# Substitutions in a nanobody against a GST N-terminal domain-containing protein

The starting design is a nanobody (VHH) that sits against a largely helical, acidic face of a GST N-terminal domain-containing protein from the Bacteroidota/Chlorobiota group. All structures and changes in binding described here are computational predictions, not experimental observations.

Target sequence: MITLYRRPDGEEADEIQAALDEMVVAYETETIEGEAARPDDVPTLPALRDDGDVITGAEALREHLDHLCELMAEWDRFQSDACYVDGEGTVC

Starting design: EVQLVESGGGLVQPGGSLRLSCAASGFHILLYPMSWVRQAPGKGLEWIGRIKVSKSTDYNPSLESLVTISRDNSKNTLYLQMNSLRAEDTATYYCAREQFIDDYGDTYMDYWGQGTTVTVSS

A model of the two together, with the target as the first chain:
């Protein structure tokens, strides 16, 4: 489960959310209004939570998005036309 | 290894149109804001515009009516469409990869191509 923690408005968060949308990754969004609503283990916004791991900070977020993109690309190739000749019982 | 390779430059007549391409490798173009920058002979760098991950675009106000930036994520390629070209548009055109645009609109360009030359002359 991927959760994006973000402020209601923000260019950086918008760009991260757009990246998740382009990768067709399943995720939830938690919009944080005010400091009190921010989870204790999320030190800065925007941040990603991926199976309990919290990723924050521009470089770490970028690295994680690159990682997700590689995983989604590998998953797509596993099911893709490169290994797939027609629509019936195809294997790669 | 990150690489950006521009192409599509050449000689074009005034009033003409041209589309430049920037082929990216070593990274996924869908994950980065991408910019076009040009440098006329003997002049400094001039920012043309960017396309963001969201596909929203920002342009240099002085060029906005003449250019369109787009990308094709399946080909990992960035494009610059230029119309109504003038002699002053003669320049070397570069594409560049940007980091995330912060909430103040600031970013920096970490990788550049080698450029493609456009000459606008009769």
């Amino acid at each position: 489960m991927i959760t994006l923690y973000r402020r209601p408005d923000g260019e950086e968060a918008d760009e991260i959310q757009a990246a998740l949308d382009e990768m067709v990754v399943a995720y939830e969004t938690e919009t944080i209004e005010g400091e009190a609503a921010r989870p204790d283990d999320v030190p800065t916004l925007p941040a990603l939570r991926d199976d309990g791991d919290v990723i924050t900070g521009a470089e770490a977020l970028r690295e994680h998005l690159d990682h997700l993109c590689e995983l989604m690309a590998e998953w797509d190739r596993f099911q893709s036309d490169a290994c797939y000749v027609d629509g019936e019982g195809t294997v790669c | 290894e990150v690489q950006l390779v521009e192409s599509g430059g050449g000689l074009v007549q005034p009033g003409g149109s041209l589309r430049l391409s920037c082929a990216a490798s070593g990274f996924h173009i869908l994950l980065y804001p991408m910019s076009w920058v040009r440098q006329a002979p003997g002049k400094g760098l001039e920012w043309i515009g960017r396309i963001k991950v969201s596909k929203s675009t920002d342009y240099n106000p002085s060029l906005e009516s003449l250019v369109t930036i787009s990308r094709d994520n399946s080909k990992n390629t960035l494009y610059l469409q230029m119309n109504s070209l003038r002699a002053e548009d003669t320049a070397t055109y570069y594409c560049a990869r940007e980091q995330f645009i912060d909430d103040y609109g600031d970013t920096y360009m970490d990788y550049w191509g080698q450029g493609t030359t456009v000459t606008v002359s009769s």

Numbering runs sequentially along each chain, without an antibody scheme. In the binder's CDR1 loop, H28, L31 and Y32 lie along target R62, D66, C69 and E70, with L31 also reaching target A19 and M23. In CDR2, V53 rests against target E15, A18 and A19, while K52 and K55 form salt bridges with target E11 and E22, respectively. In CDR3, F100 lies among target E12, E15, I16, R62 and L65, and D103 hydrogen-bonds to the target backbone.

## 1. Y32->Q

Problem: What happens when glutamine replaces this CDR1 tyrosine?

Solution: Y32->Q ranks worse than the starting design, which remains the incumbent, or best design so far. The tyrosine lies against target R62 and hydrogen-bonds to target D66, whereas the variant cannot be placed reliably. Glutamine can also form hydrogen bonds, so the missing ring may be what matters.

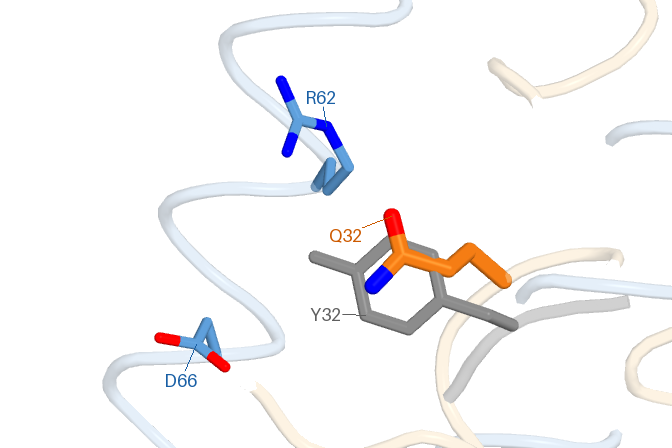
Y32->Q beside target R62 and D66, with the old side chain gray, the new one orange and target residues blue. Dashes in these pictures mark polar contacts in a single prediction; the discussion ignores those that don't recur across predictions.

## 2. F100->E

Problem: How does glutamate fare in place of this CDR3 phenylalanine?

Solution: F100->E underperforms in silico. The ring's contacts include target I16 and L65, and no dependable pose emerges with glutamate. A charge probably suits those nonpolar neighbors poorly, and target E12 and E15 may repel it.

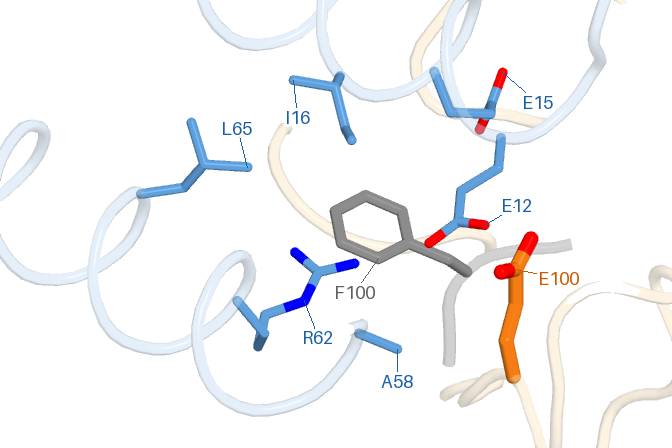
F100->E laid onto the earlier pose, among target E12, E15, I16, R62 and L65.

## 3. L31->W

Problem: What does a larger hydrophobic side chain do in CDR1?

Solution: L31->W ranks about level with the incumbent and is not kept. Tryptophan retains leucine's contacts and adds target L65, but the pose shifts. CDR3 gains contacts with target A58 and E11, while binder H28 leaves target C69, binder Y32 loses its hydrogen bond and binder K52 its salt bridge. The gains and losses appear to cancel.

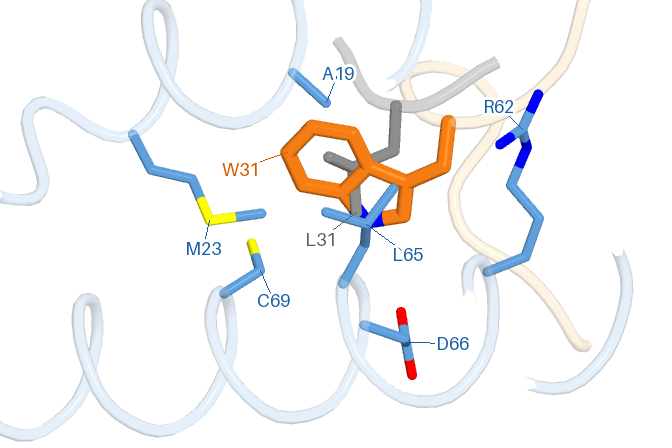
L31->W with target A19, M23, R62, L65, D66 and C69.

## 4. D103->N

Problem: What follows from neutralizing this CDR3 aspartate?

Solution: D103->N leaves the ranking essentially unchanged, and the incumbent stays. Aspartate contacts target G10 and hydrogen-bonds to the backbone of target E11 and E12, while asparagine only grazes E12. Binder F100 also loses target I16 and L65, though binder L31 picks up the latter. The contacts do not explain why the losses cost so little.

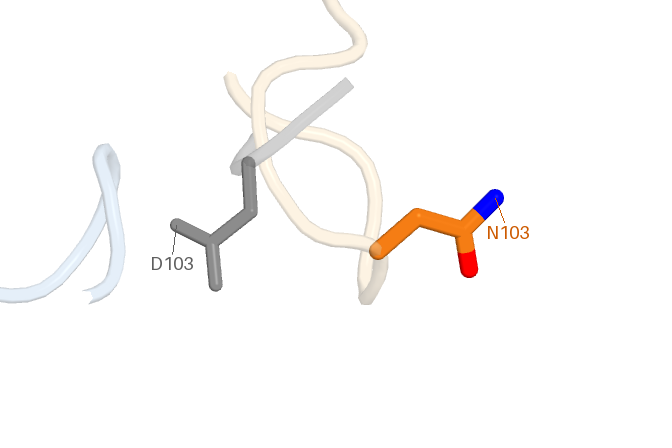
D103->N with the old binder laid onto the new pose and no target residue near enough to draw.

## 5. V53->K

Problem: How does lysine compare with valine in CDR2?

Solution: V53->K is expected to be a weaker binder. Valine fits against target E15, A18 and A19, with a backbone hydrogen bond to E15, while the lysine design has no trustworthy placement. Despite the nearby acid, the site may be too tight for a long side chain.

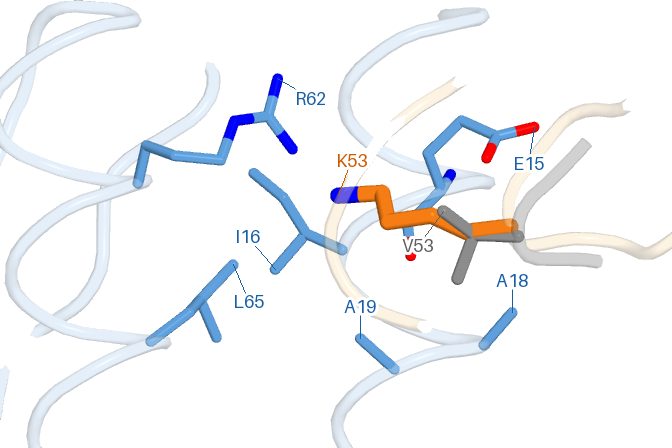
V53->K near target E15, I16, A18, A19, R62 and L65.

## 6. V53->R

Problem: What does arginine do at the same position?

Solution: V53->R comes out behind in the prediction. Valine's close fit against the target helix gives way to an uncertain pose. Arginine offers more hydrogen-bonding groups than lysine, but it too is probably overlong for a spot facing target A18 and A19.

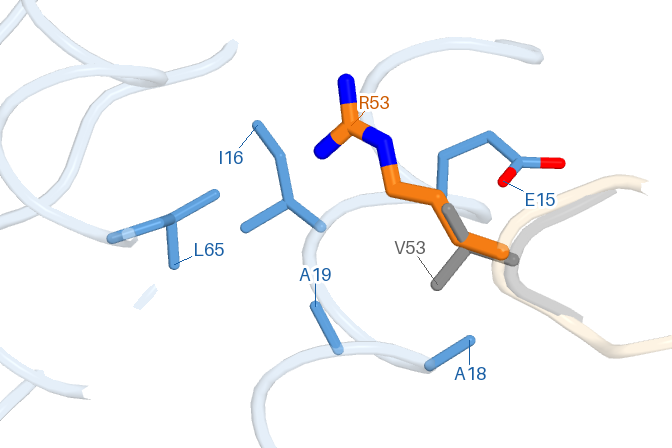
V53->R near target E15, I16, A18, A19 and L65.

## 7. F100->N

Problem: How does a small, neutral amide compare with the CDR3 ring?

Solution: F100->N is inferior by the score. Phenylalanine reaches target I16 and L65, but the variant's contacts cannot be assigned with confidence. Since asparagine is uncharged, repulsion alone seems unable to explain this position, and loss of nonpolar character is a likelier common cause.

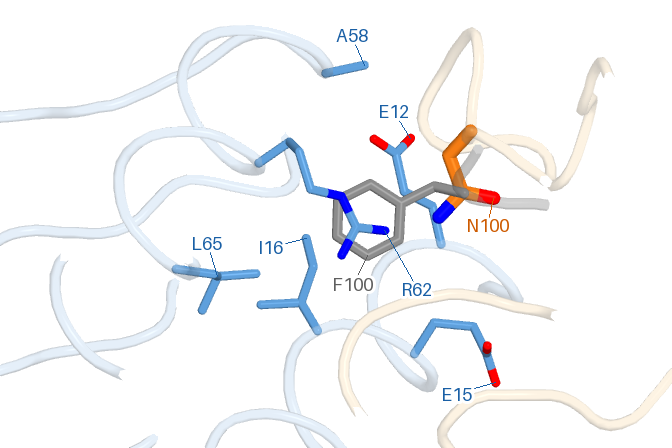
F100->N laid onto the earlier pose, with target E12, E15, I16, R62 and L65.

## 8. F100->K

Problem: What is the effect of a positive charge there?

Solution: F100->K ranks worse. Lysine could in principle pair with target E12 or E15, which both touch the phenylalanine, yet no convincing pose results. Acidic, neutral polar and basic replacements all trail the incumbent, suggesting a preference for a nonpolar occupant.

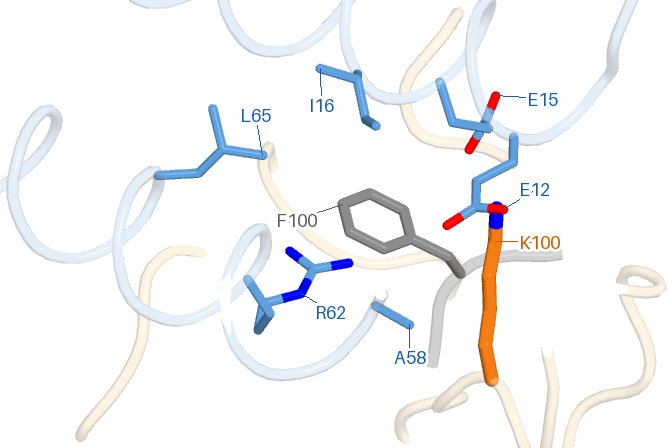
F100->K laid onto the earlier pose, beside target E12, E15, I16, R62 and L65.

## 9. K55->R

Problem: What comes of exchanging one basic residue for another in CDR2?

Solution: K55->R outperforms the incumbent in silico and is carried forward. Arginine preserves lysine's salt bridge with target E22, and binder framework residue R71 now pairs with that glutamate too. The benefit plausibly comes from this fuller set of charge interactions, which arginine's broad guanidinium group may help to arrange.

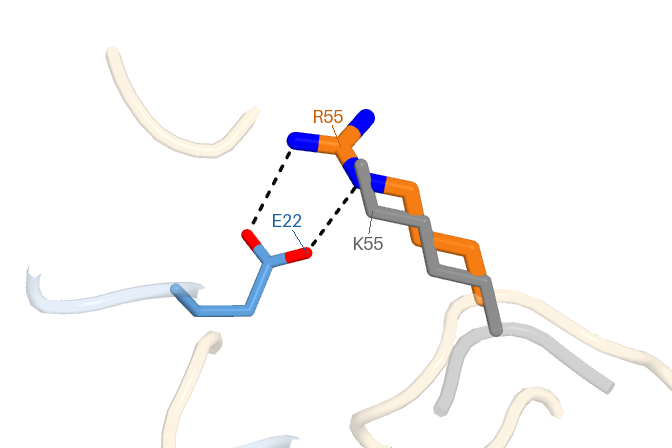
K55->R beside target E22.

## 10. Y32->R

Problem: With binder R55 in place, how does arginine fare at the CDR1 tyrosine?

Solution: Y32->R ranks far worse. The tyrosine meets target R62 and D66, while the variant has no reliable binding arrangement. Arginine might pair with D66, but it removes the ring and brings a like charge toward R62, which could explain a larger setback than with glutamine.

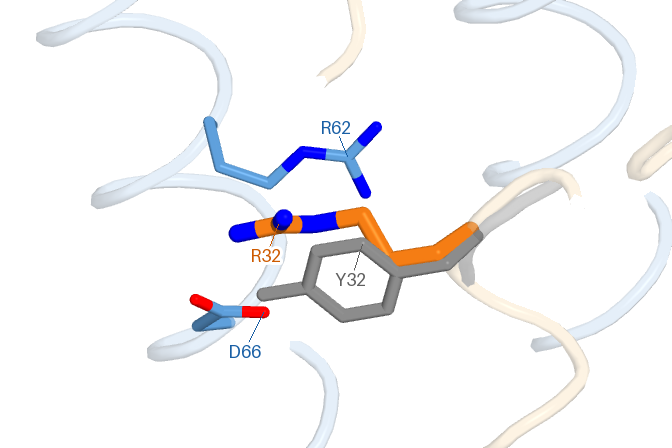
Y32->R laid onto the earlier pose, next to target R62 and D66.

## 11. V53->Y

Problem: What happens with an aromatic ring in place of the CDR2 valine?

Solution: V53->Y underperforms in silico. Valine's seat against target E15, A18 and A19 is replaced by no well-defined pose. Tyrosine is uncharged, so bulk is the simplest explanation that also covers lysine and arginine.

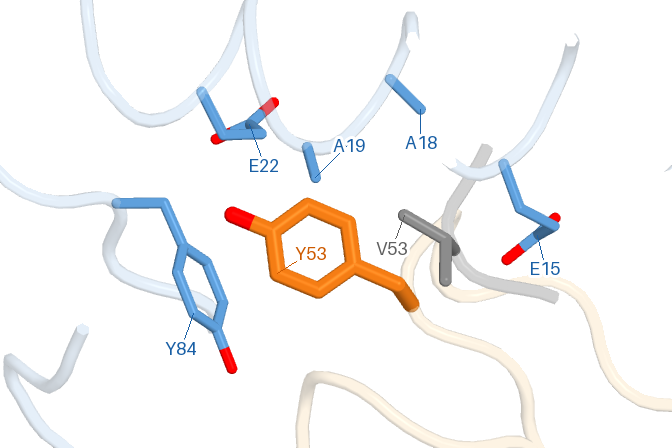
V53->Y with target E15, A18, A19, E22 and Y84.

## 12. P33->G

Problem: How does glycine compare with proline in CDR1?

Solution: P33->G is expected to bind more weakly. Proline only brushes target E15 and R62, and glycine makes no lasting contact. Nearby, binder L31 trades target M23 for L65, binder L30 gains target C69, and binder Y32 loses its hydrogen bond to target D66. Proline's rigidity may help hold the loop in shape.

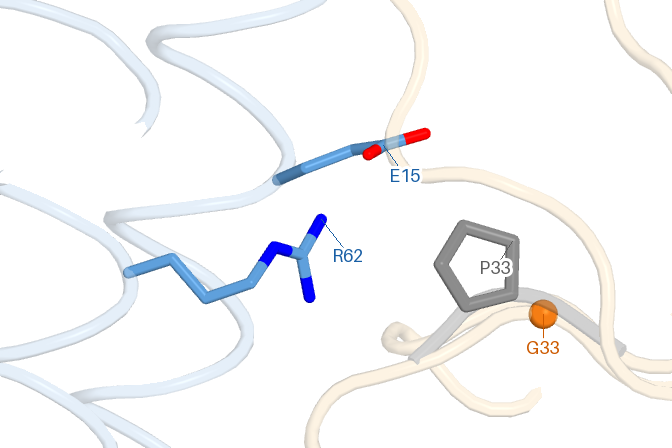
P33->G near target E15 and R62.

## 13. D103->H

Problem: What does histidine do in place of the CDR3 aspartate?

Solution: D103->H comes out behind in the prediction. Hydrogen bonds to the backbone of target E11 and E12 give way to glancing contacts there and with target R7, G10, L45 and P46. Asparagine also loses those bonds without falling behind, so histidine's bulk may be responsible, though the contacts do not settle this.

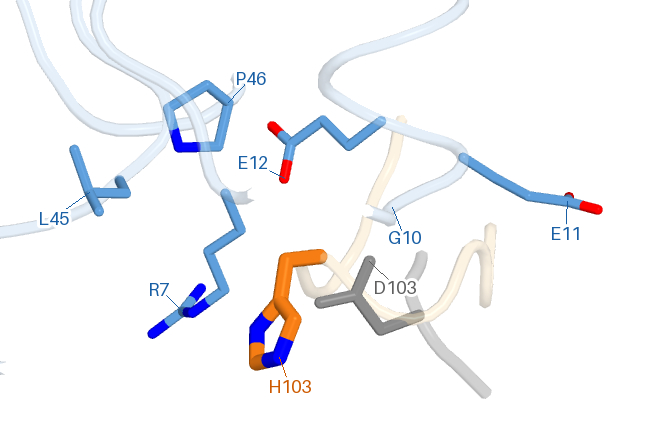
D103->H among target R7, G10, E11, E12, L45 and P46.

## 14. F100->P

Problem: How does proline fare at the CDR3 phenylalanine?

Solution: F100->P is superior by the score, and this design becomes the incumbent. Proline rests against target E12 and R62, giving up the ring's contacts with target E15, I16 and L65. Binder L31 moves from target C69 to L65, and binder S54 gains hydrogen bonds to target E15. The gain comes despite binder Y32 losing its bond to target D66 and binder R71 its salt bridge. Proline may stiffen CDR3 while keeping the site nonpolar.

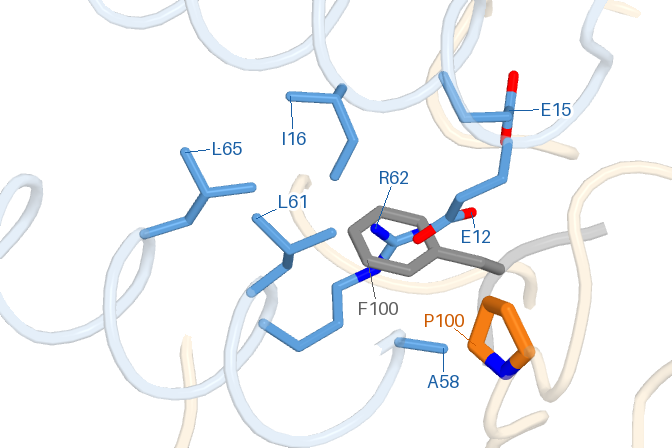
F100->P among target E12, E15, I16, A58, L61, R62 and L65.

## 15. H28->R

Problem: In the binder carrying R55 and P100, what does arginine do at this CDR1 histidine?

Solution: H28->R falls far behind in the prediction. Histidine lies against target C69, whereas the variant cannot be positioned with any certainty. Target D66 and E70 offer nearby negative charge, but arginine's length or shape may not fit. The modest original contact does not explain the size of the drop.

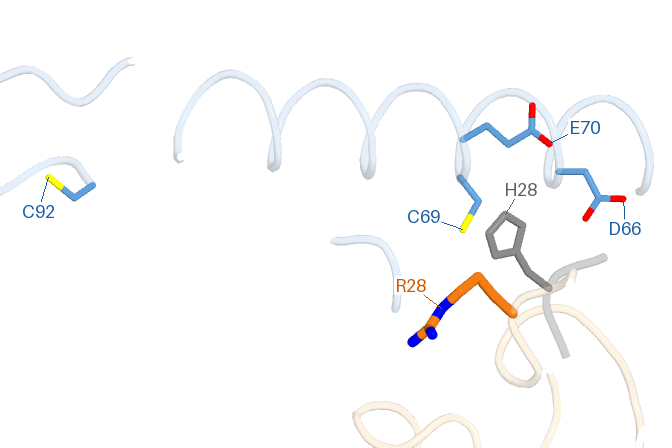
H28->R near target D66, C69, E70 and C92.

## 16. F27->V

Problem: What follows from shrinking this CDR1 phenylalanine to valine?

Solution: F27->V roughly ties with the incumbent and is not adopted. Phenylalanine only skims target D66, valine has no persistent target contact, and binder H28 gains contact with target E70. The ring seems to contribute little to the interface.

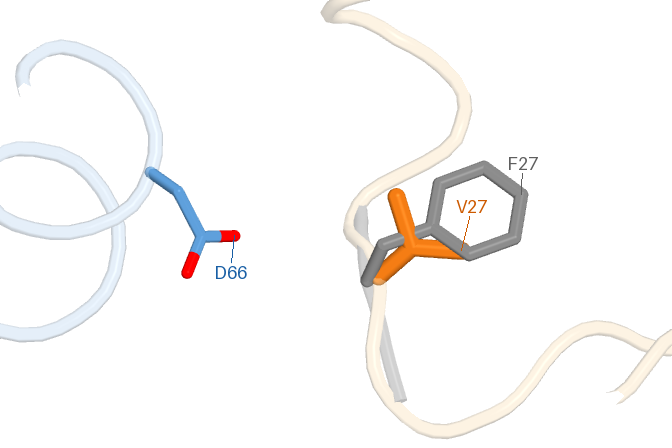
F27->V near target D66.

## 17. S54->K

Problem: How does lysine compare with serine in CDR2?

Solution: S54->K is expected to be a stronger binder and is kept. Serine's side-chain hydrogen bond to target E15 goes, but the backbone bond remains, and lysine forms salt bridges with target E11 and D14. Elsewhere, binder Y108 gains a hydrogen bond to target E59, while binder K52 loses contact with target E15. Unlike its neighbor at 53, this position apparently gives lysine room to reach acidic partners.

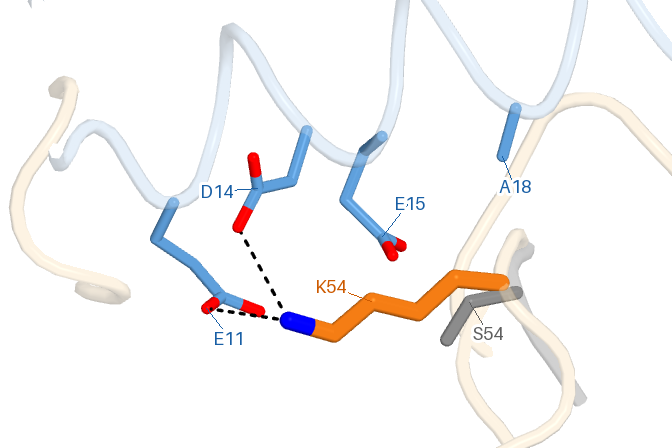
S54->K with target E11, D14, E15 and A18.

## What this target wants from a binder

The best design combines K55->R, F100->P and S54->K. It ranks far better than the start, and its interface is predicted with moderate confidence.

Final design: EVQLVESGGGLVQPGGSLRLSCAASGFHILLYPMSWVRQAPGKGLEWIGRIKVKRSTDYNPSLESLVTISRDNSKNTLYLQMNSLRAEDTATYYCAREQPIDDYGDTYMDYWGQGTTVTVSS

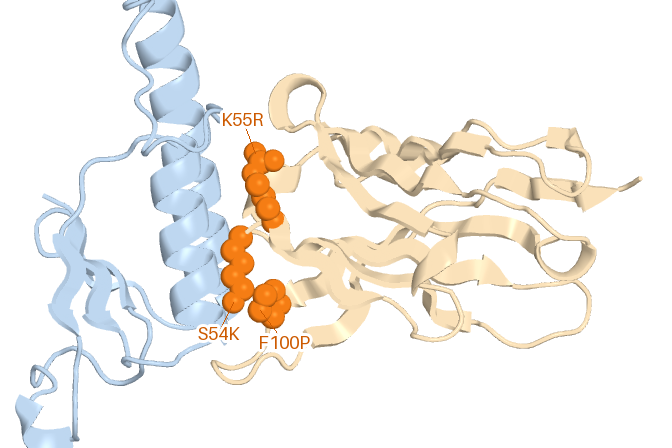
The final complex, with the target pale blue, the binder pale orange, and the side chains from S54->K, K55->R and F100->P as orange spheres.

The predictions favor a basic CDR2 along the acidic target helix: binder K52 paired with target E11, K54 with target E11 and D14, and R55 with target E22. Between them, compact V53 is preferred against target A18 and A19.

In the binder's CDR1, they favor H28 against target C69, aromatic Y32 against target R62, a hydrophobic residue at 31 near target L65, and proline at 33. In CDR3, they favor a nonpolar residue at 100, with proline ahead of phenylalanine. Binder D103 ends up bonded to target R7 and the backbone of target E11 through A13, although asparagine ranks similarly in the starting design.

The predictions argue against bulky residues at binder position 53, polar or charged ones at 100, glycine at 33, histidine at 103, glutamine at 32 and especially arginine at 28 or 32. Even on this acidic surface, added positive charge appears to help only where the side chain has room and a partner within reach.